The target is an archaeal DUF7352 domain-containing protein, possibly just one domain of it. The site is a patch of largely hydrophobic strand residues, bordered by loops rich in polar and charged side chains.

Target sequence: MPQKIWKYPINTQDVNFVLEIPEGAKPLYFEVQRGVPTLWVLVNPKHKFEKRYFRIVGTGDIIEEDNLNYIGTIQLADGDLIFHLFECLRD

The binder is an antibody Fv, starting from: VH: QVQLVESGGGVVQPGGSLRLSCAASGFTFSNYYMHWVRQVPGKGLEWVAIIRGGGSTKYYADSVQGRFTISRDNSKKTLFLRMNSLRAEDTAVYYCAKSIPLSLAFDYWGQGTLVTVSS VL: DIQMTQSPSTLSASVGDRVTITCRASQGIYLWLAWYQQKPGKAPKLLIYKADTLQSGVPSRFSGSGSGTEFTLTITSLQPEDFATYYCQQLYSRFTFGQGTKVEIK

Predicted complex (target, then binder):
């Protein structure tokens, strides 16, 4: 089955955000590309789109949820600000 | 609705100390980096300090490093700025501000509190 | 230590005018730039972040452009409520503001 890697520049005002991506997509890498925090995702383009839920956490922040799956970490502001990206798993 | 309200400003002599407070509501306070920004009346904006959501990591502008301390009490949803060894050039309106995750811009500001350092 | 230089420092304009304010960074900051509006006695208000992204609730007559070292805020049809001071801010390394541009009634 052919798969592709798509990228999703992250534009959010909240620590919780939603992406619509093909069913079964796998988040691969979270990095800053030319100043833009970006998520690369392995997708099957023929699959229908579904909503996937994400959470941004800073180092040292309290996490009370028990349904988070780690994706990656980026540094912003010359390393002064550290952000971790998780996916929120659904039942 | 997000709301930030500063308090604790006033008149203080050079060399004195003052503590500012910023009461936050309408968002999960502990999830967000918070800032202090100051503005001399009739002049431009100057960033002063940042503290991360958990409270352990803090950075300061060079102009206040070693004299000012940013802190937060997440249980009370309150941001603080302790200002020691105050100088005339610290006279300003002090704002607290919330930043947007990842894009970092300051999306909500309080109304400001005036600090006047004079003899 | 990134310096932000705005021009002009003051701009006189009439209602309906197209207004352009520029902001220059002393080194490349990619798109890590925000624009704020401030009216007398009020806190700054975020207009634009990531150089060109309009904050929710900000009128579409405001737009931002640029990357690297050169950035522009444009107001396409100036309204009475737009007479204010405008600040750029870099967020690439710490958080430096430009000195401000005052937009006044001609």
């Amino acid at each position: 089955m052919p798969q592709k890697i798509w990228k999703y520049p992250i534009n959010t005002q909240d620590v919780n955000f939603v992406l619509e991506i093909p069913e079964g997509a796998k988040p691969l890498y979270f990095e800053v590309q030319r100043g833009v925090p970006t998520l690369w995702v392995l997708v099957n383009p023929k699959h229908k789109f579904e909503k996937r839920y994400f959470r941004i956490v800073g180092t040292g922040d309290i996490i009370e949820e028990d349904n988070l799956n780690y994706i990656g970490t980026i540094q912003l502001a010359d390393g002064d600000l550290i952000f971790h990206l998780f996916e929120c798993l659904r039942d | 609705q997000v709301q930030l309200v500063e308090s604790g400003g006033g008149v203080v002599q050079p060399g004195g100390s003052l503590r500012l407070s910023c009461a936050a509501s309408g968002f999960t306070f502990s999830n967000y980096y918070m800032h202090w920004v100051r503005q001399v009346p009739g002049k431009g904006l100057e960033w002063v300090a940042i503290i991360r959501g958990g409270g352990s990591t803090k950075y300061y502008a060079d102009s206040v490093q070693g004299r000012f301390t940013i802190s937060r009490d997440n249980s009370k949803k309150t941001l603080f700025l302790r200002m020691n060894s105050l100088r005339a050039e610290d006279t300003a309106v002090y704002y607290c501000a919330k930043s947007i995750p990842l894009s970092l811009a300051f999306d909500y500001w309080g109304q400001g509190t005036l600090v006047t350092v004079s003899s | 230590d990134i310096q932000m230089t705005q021009s002009p420092s003051t701009l006189s304009a009439s209602v309906g005018d197209r207004v352009t304010i520029t902001c220059r960074a002393s080194q490349g900051i990619y798109l890590w730039l925000a624009w704020y509006q401030q009216k007398p006695g009020k806190a700054p208000k975020l207009l634009i972040y990531k150089a060109d992204t309009l904050q929710s609730g900000v009128p579409s007559r405001f737009s931002g452009s640029g990357s690297g070292t050169e950035f522009t805020l444009t107001i396409t049809s100036l309204q009475p409520e737009d007479f204010a001071t405008y600040y750029c801010q870099q967020l690439y390394s710490r958080f430096t503001f430009g000195q401000g541009t005052k937009v006044e009634i001609k």

All structures and binding outcomes here are computed, not measured. Binder residues are marked HC (heavy chain) or LC (light chain), and unmarked residues are the target's. Numbering runs sequentially along each chain and follows no antibody scheme. Each step is made on the running best and compared with it.

A quick pass on HC L102K predicts that it hurts binding badly. HC Leu102, in CDR-H3, sits against Ile10, Pro37, Ile56 and Phe83. The lysine variant cannot be placed reliably on the target, so its contacts are unknown, but a charge is probably costly in such greasy surroundings.

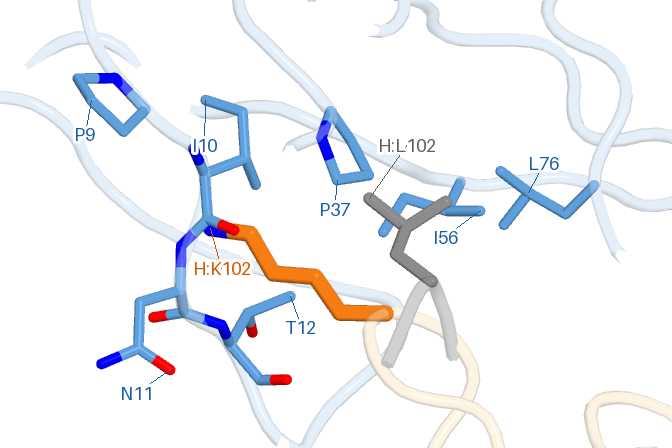
HC L102K laid onto the earlier pose near Ile10, Pro37 and Ile56, with the old side chain gray, the new one orange and target residues blue. Here and below, any dashes link polar atoms that lie close in one sampled model; some don't hold up in repeat predictions, and the text doesn't count them.

With HC Y59E plus LC T53S, the interface is predicted to bind worse. HC Tyr59 in CDR-H2 rests against Asp80, and glutamate puts a like charge there. LC Thr53 in CDR-L2 only grazes Asn11, and serine makes no lasting contact. The salt bridge from LC Arg94 to Asp80 disappears, as does the hydrogen bond from LC Trp32 to the Gly35 backbone. Repulsion is a plausible cause, though neither substitution is tried alone.

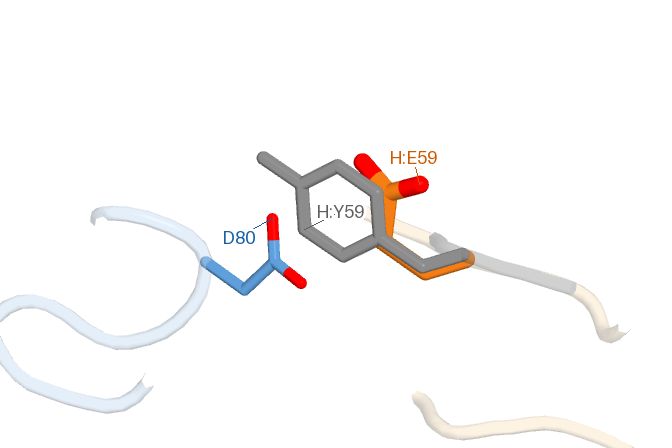
HC Y59E beside Asp80.

HC T57S comes out as no predicted change from the running best. HC Thr57 in CDR-H2 just brushes Asp80, and serine, a methyl group smaller, has no regular partner, so there seems little to lose. Further off, LC Leu31 leaves Val36 and LC Trp32 loses its Gly35 hydrogen bond, at no evident cost.

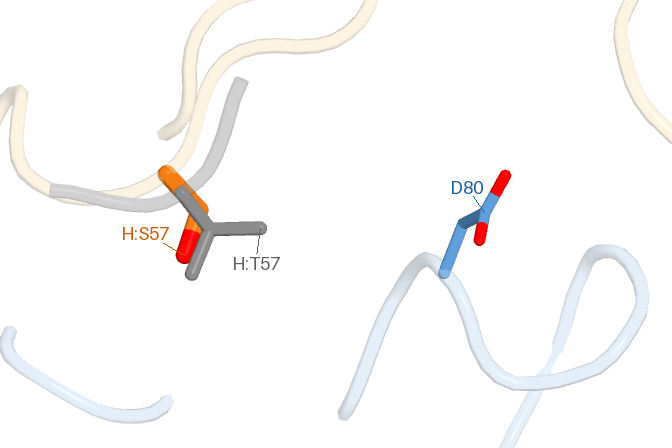
HC T57S near Asp80.

Following LC Y30W, the binder is expected to bind about as strongly as before. LC Tyr30 in CDR-L1 lies against Arg34 and Gly35, while tryptophan keeps only Arg34. The same LC Leu31 and LC Trp32 contacts drop out, along with the hydrogen bond from LC Lys50 to Asn11. A larger ring apparently buys nothing along this loop.

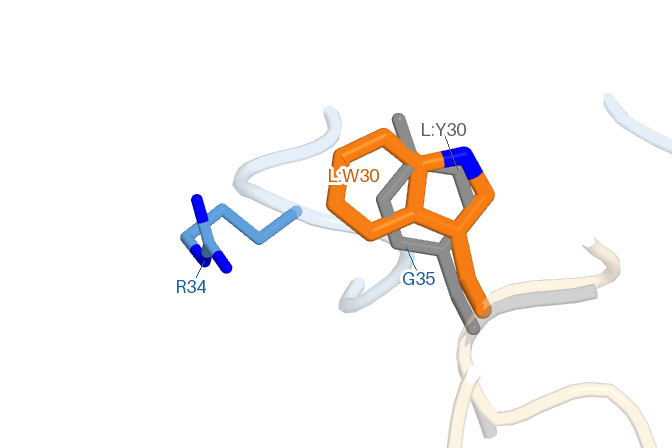
LC Y30W alongside Arg34 and Gly35.

Should HC L102M be adopted, the target is predicted to be held more weakly. Methionine retains leucine's partners and also reaches Phe30 and Ile74, so the contacts alone don't explain the loss. Perhaps branched leucine fits the pocket better than a flexible, unbranched chain does.

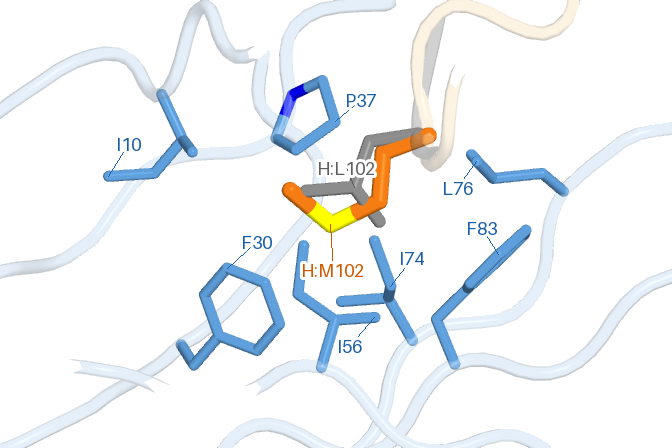
HC L102M among Ile10, Phe30, Pro37, Ile56, Ile74 and Phe83.

LC Y92F seems binding-neutral in the prediction. LC Tyr92 in CDR-L3 hydrogen bonds to Asp78 backbone to backbone, and phenylalanine does the same. That bond needs no particular side chain, which is probably why the hydroxyl isn't missed.

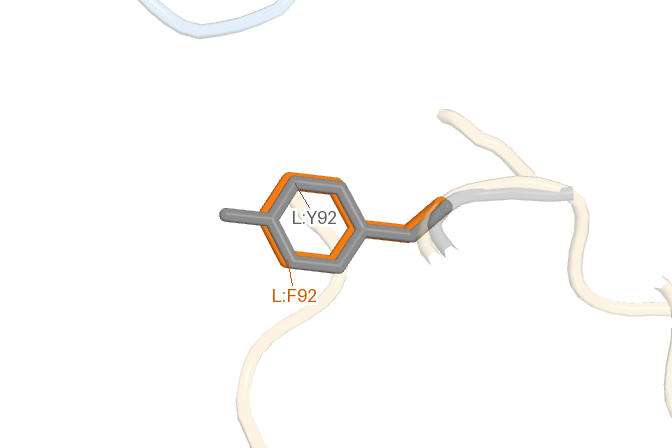
LC Y92F, with no target residue close enough to be drawn.

For the HC L102Y plus HC D107S variant, computed binding is far worse. No dependable binding mode emerges, so neither new side chain has contacts to read. HC Asp107, also in CDR-H3, only skims Gln13, whereas HC Leu102 occupies the hydrophobic pocket. I suspect the bulky, hydroxyl-tipped tyrosine, given the earlier results there, but the pair can't be separated.

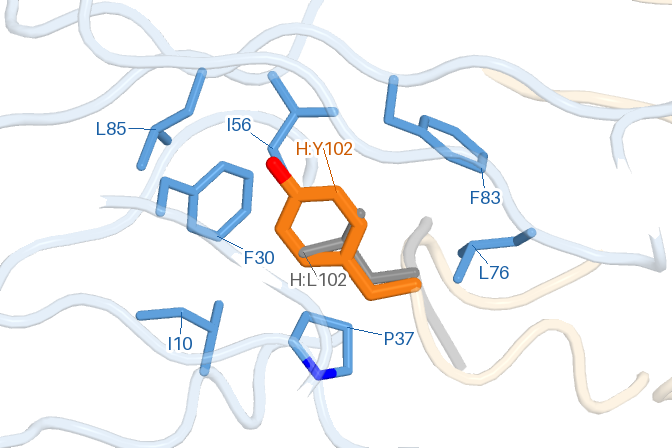
HC L102Y with Ile10, Phe30, Pro37, Ile56 and Phe83.

HC L102Q is a large predicted regression from the running best. Again the variant finds no trustworthy position on the target. Glutamine is uncharged and close to leucine in size, which suggests that polarity is enough to spoil the fit against Ile10, Pro37, Ile56 and Phe83.

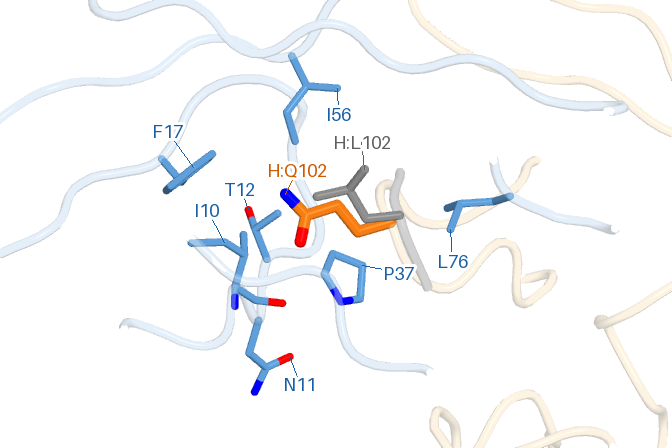
HC L102Q laid onto the earlier pose near Ile10, Pro37 and Ile56.

After LC Y30D, modelled binding is about as strong as before. Aspartate gives up the ring's contact with Arg34, forms no salt bridge in its place, and only just reaches Gly35. The LC Leu31 contact with Val36 and the LC Trp32 hydrogen bond go too. With both tryptophan and aspartate tolerated, this position appears to contribute little.

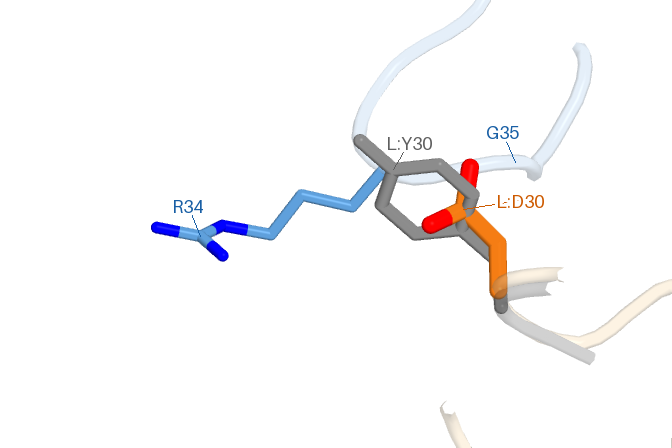
LC Y30D near Arg34 and Gly35.

With HC N31Y in place, the target is expected to be held about equally tightly. HC Asn31 in CDR-H1 touches Val15 and hydrogen bonds to Arg55. Tyrosine leans on both without the hydrogen bond, and LC Leu31 slips off Val36. The added packing may roughly repay the lost polar contact.

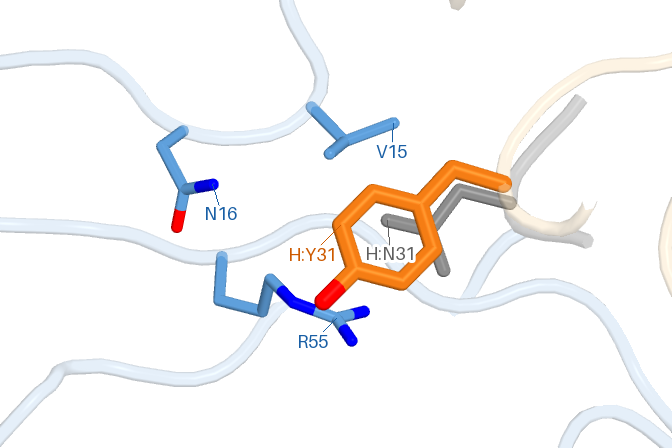
HC N31Y next to Val15 and Arg55.

A first look at LC Y92L plus LC R94H predicts that the pair hurts binding. Leucine preserves the backbone hydrogen bond to Asp78. However, LC Arg94 in CDR-L3 forms a salt bridge with Asp80, which the shorter, mostly neutral histidine hardly reaches. LC Leu31 also loses Val36. The missing salt bridge is the likelier cause, although it isn't isolated.

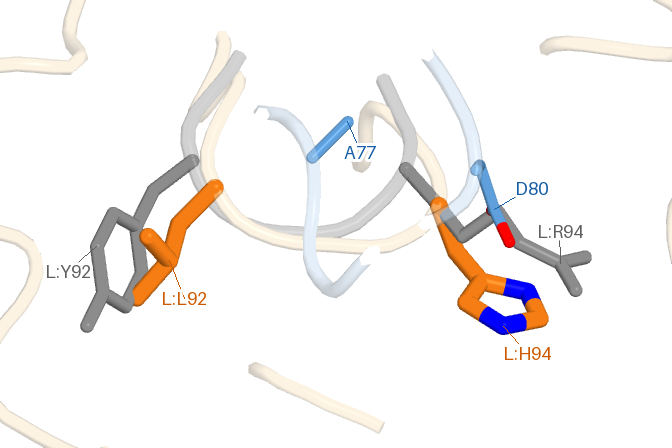
LC Y92L and LC R94H with Ala77 and Asp80.

For HC Y33W together with HC L104F, the modelled interface binds worse. In CDR-H1, tryptophan keeps the contacts of HC Tyr33 with Leu81 and Phe83, but trades a hydrogen bond to the Ile82 backbone for one to Asp61. In CDR-H3, phenylalanine meets Leu76, Leu81 and Phe83, just as HC Leu104 does.

The surroundings shift as well. HC Arg52 and HC Tyr59 gain hydrogen bonds to the Asp80 backbone, and LC Lys50 to the Ile10 backbone. Meanwhile LC Trp32 leaves Pro37, and the bonds from LC Tyr49 to Gln13 and LC Tyr92 to Asp78 break. Extra bulk may be reseating the binder, but neither substitution can be singled out.

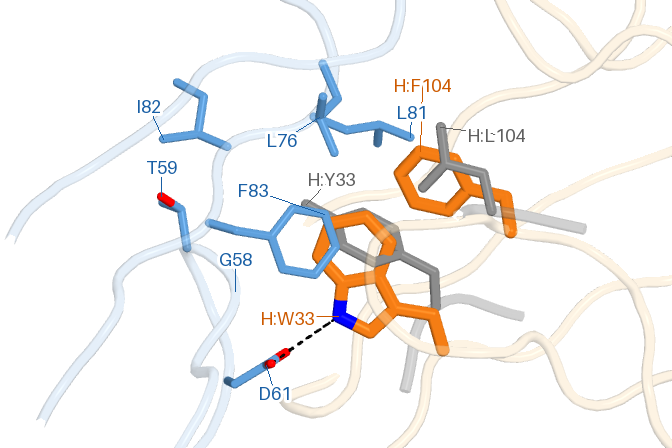
HC Y33W and HC L104F with Asp61, Leu76, Leu81, Ile82 and Phe83.

HC D107N is a predicted improvement on the running best. Where aspartate only skims Gln13, asparagine hydrogen bonds to it. The amide is about the same size, sheds the charge and can donate as well as accept, which plausibly suits a glutamine partner. This substitution is carried forward.

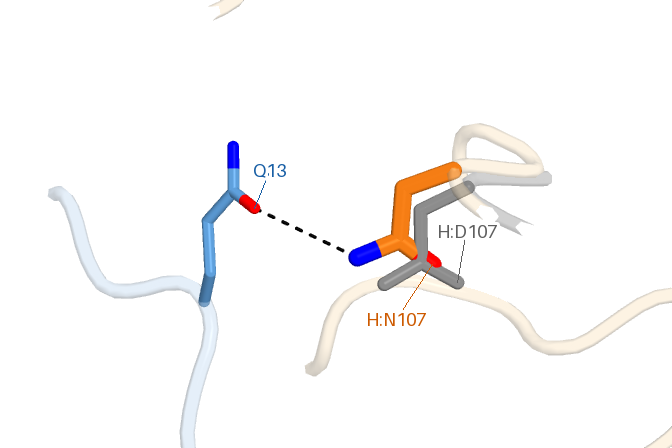
HC D107N beside Gln13.

Following HC R52S plus LC Y30D, the binder is predicted to bind more strongly. HC Arg52 in CDR-H2 lies against Thr59 and hydrogen bonds to its backbone. Serine only brushes Thr59 and Asp61, and HC Ser56 takes over the backbone bond. HC Pro101 now reaches Ile56, and HC Leu102 reaches Phe30. In CDR-L1, aspartate loosens the contact with Gly35.

LC Y30D was neutral alone on the earlier background, so my guess is that removing the long arginine lets the heavy chain settle closer, though HC R52S is never tested by itself. Both substitutions join the running best.

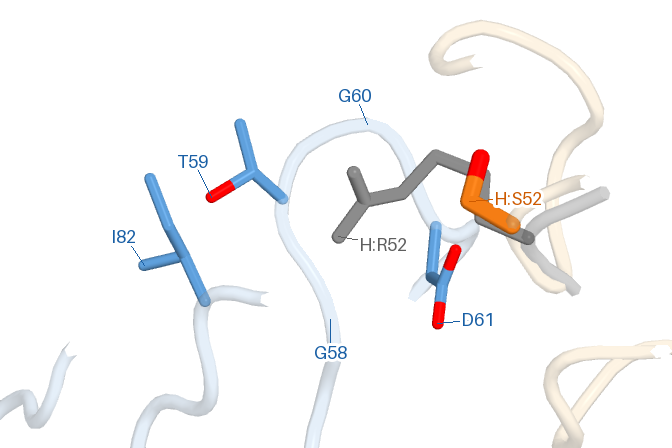
HC R52S near Thr59, Gly60 and Asp61.

Should HC N31D and LC Y92K be adopted, the computed hold on the target stays about the same. Aspartate keeps Val15 and turns the Arg55 hydrogen bond into a salt bridge. Lysine stays on the fringe of Ala77 and Asp78, like the tyrosine in this background, and HC Pro101 loses Ile56. The salt bridge may gain little over the bond it replaces, or be offset elsewhere. Neither substitution is kept.

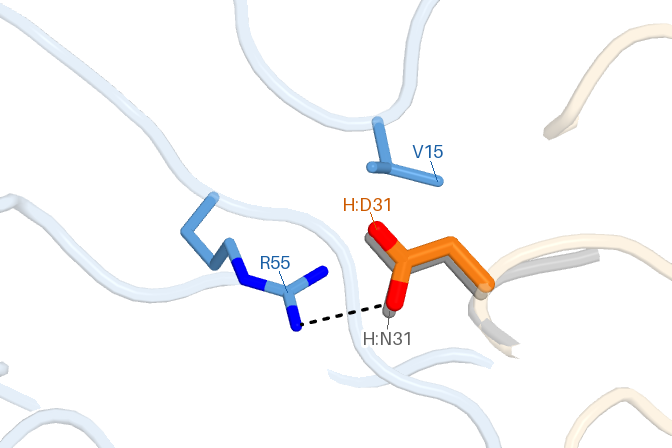
HC N31D with Val15 and Arg55.

HC S30F plus HC I50A looks binding-neutral by prediction. HC Ser30 in CDR-H1 grazes Asp61, and phenylalanine adds only a glancing contact with Glu64. Shortening HC Ile50 in CDR-H2 removes its contact with Leu81, while HC Tyr59 gains a hydrogen bond to the Asp80 backbone. These effects may be small or may cancel, and the running best stands.

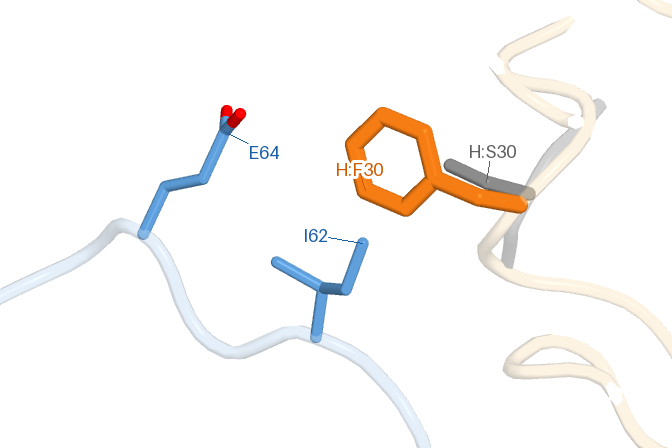
HC S30F near Ile62 and Glu64.

For the HC S56Q plus HC P101H variant, the interface is predicted to bind far worse. Glutamine loses the bond from HC Ser56 to the Thr59 backbone and merely skims Gly60. HC Pro101 in CDR-H3 lies against Gln13, Asp14, Val15 and Ile56; histidine lets go of Gln13 and Asp14 and meets Phe83. HC Tyr32 and HC Tyr33 lose their bonds to the Val15 and Ile82 backbones, and HC Leu102 leaves Phe30. Replacing the rigid proline may reshape the loop, but either substitution could contribute.

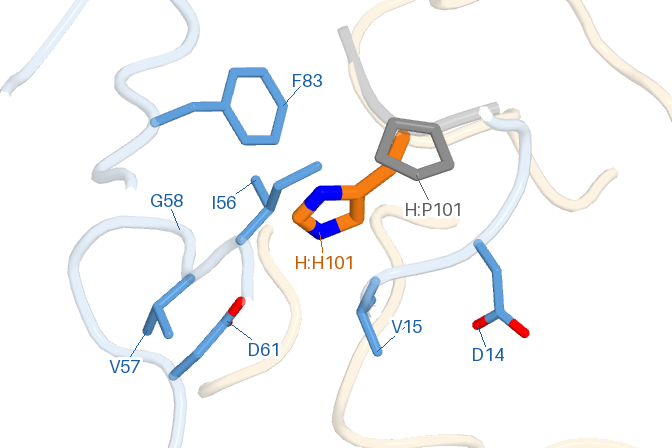
HC P101H near Asp14, Val15, Ile56 and Phe83.

The best design overall carries HC R52S, HC D107N and LC Y30D. It is predicted to bind better than the start, with moderate confidence in the modelled interface.

Final sequence: VH: QVQLVESGGGVVQPGGSLRLSCAASGFTFSNYYMHWVRQVPGKGLEWVAIISGGGSTKYYADSVQGRFTISRDNSKKTLFLRMNSLRAEDTAVYYCAKSIPLSLAFNYWGQGTLVTVSS VL: DIQMTQSPSTLSASVGDRVTITCRASQGIDLWLAWYQQKPGKAPKLLIYKADTLQSGVPSRFSGSGSGTEFTLTITSLQPEDFATYYCQQLYSRFTFGQGTKVEIK

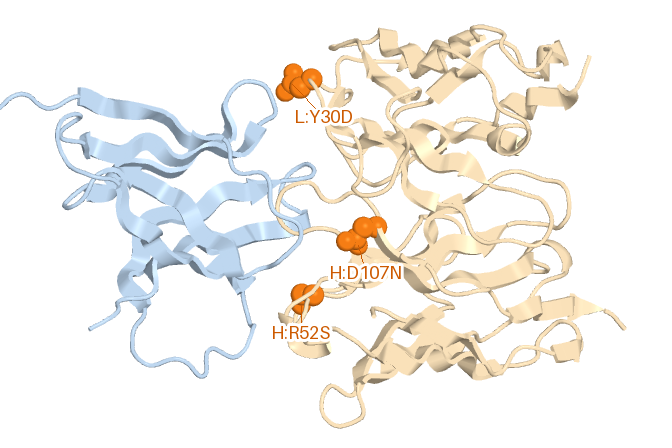
The final complex, target pale blue and binder pale orange, with side chains that differ from the start as orange spheres.

For this target, the predictions favor a well-fitted hydrophobic center. HC Leu102 belongs among Ile10, Phe30, Pro37, Ile56 and Phe83, where lysine, glutamine and even methionine fare worse. HC Tyr33 and HC Leu104 cover Leu81 and Phe83, and enlarging both together is unfavorable. LC Trp32 covers Gly35, Pro37 and Leu76, though it is never varied.

Around that center, the predictions favor a neutral amide at HC 107 for Gln13. On the weaker evidence of paired substitutions, they also favor small serines at HC 52 and HC 56 by Thr59, proline at HC 101, and arginine at LC 94 for Asp80, with no acid at HC 59 beside it. HC 31, HC 57, LC 30 and LC 92 look tolerant. Above all, avoid polarity in the central pocket, and don't assume that extra contacts mean better predicted binding.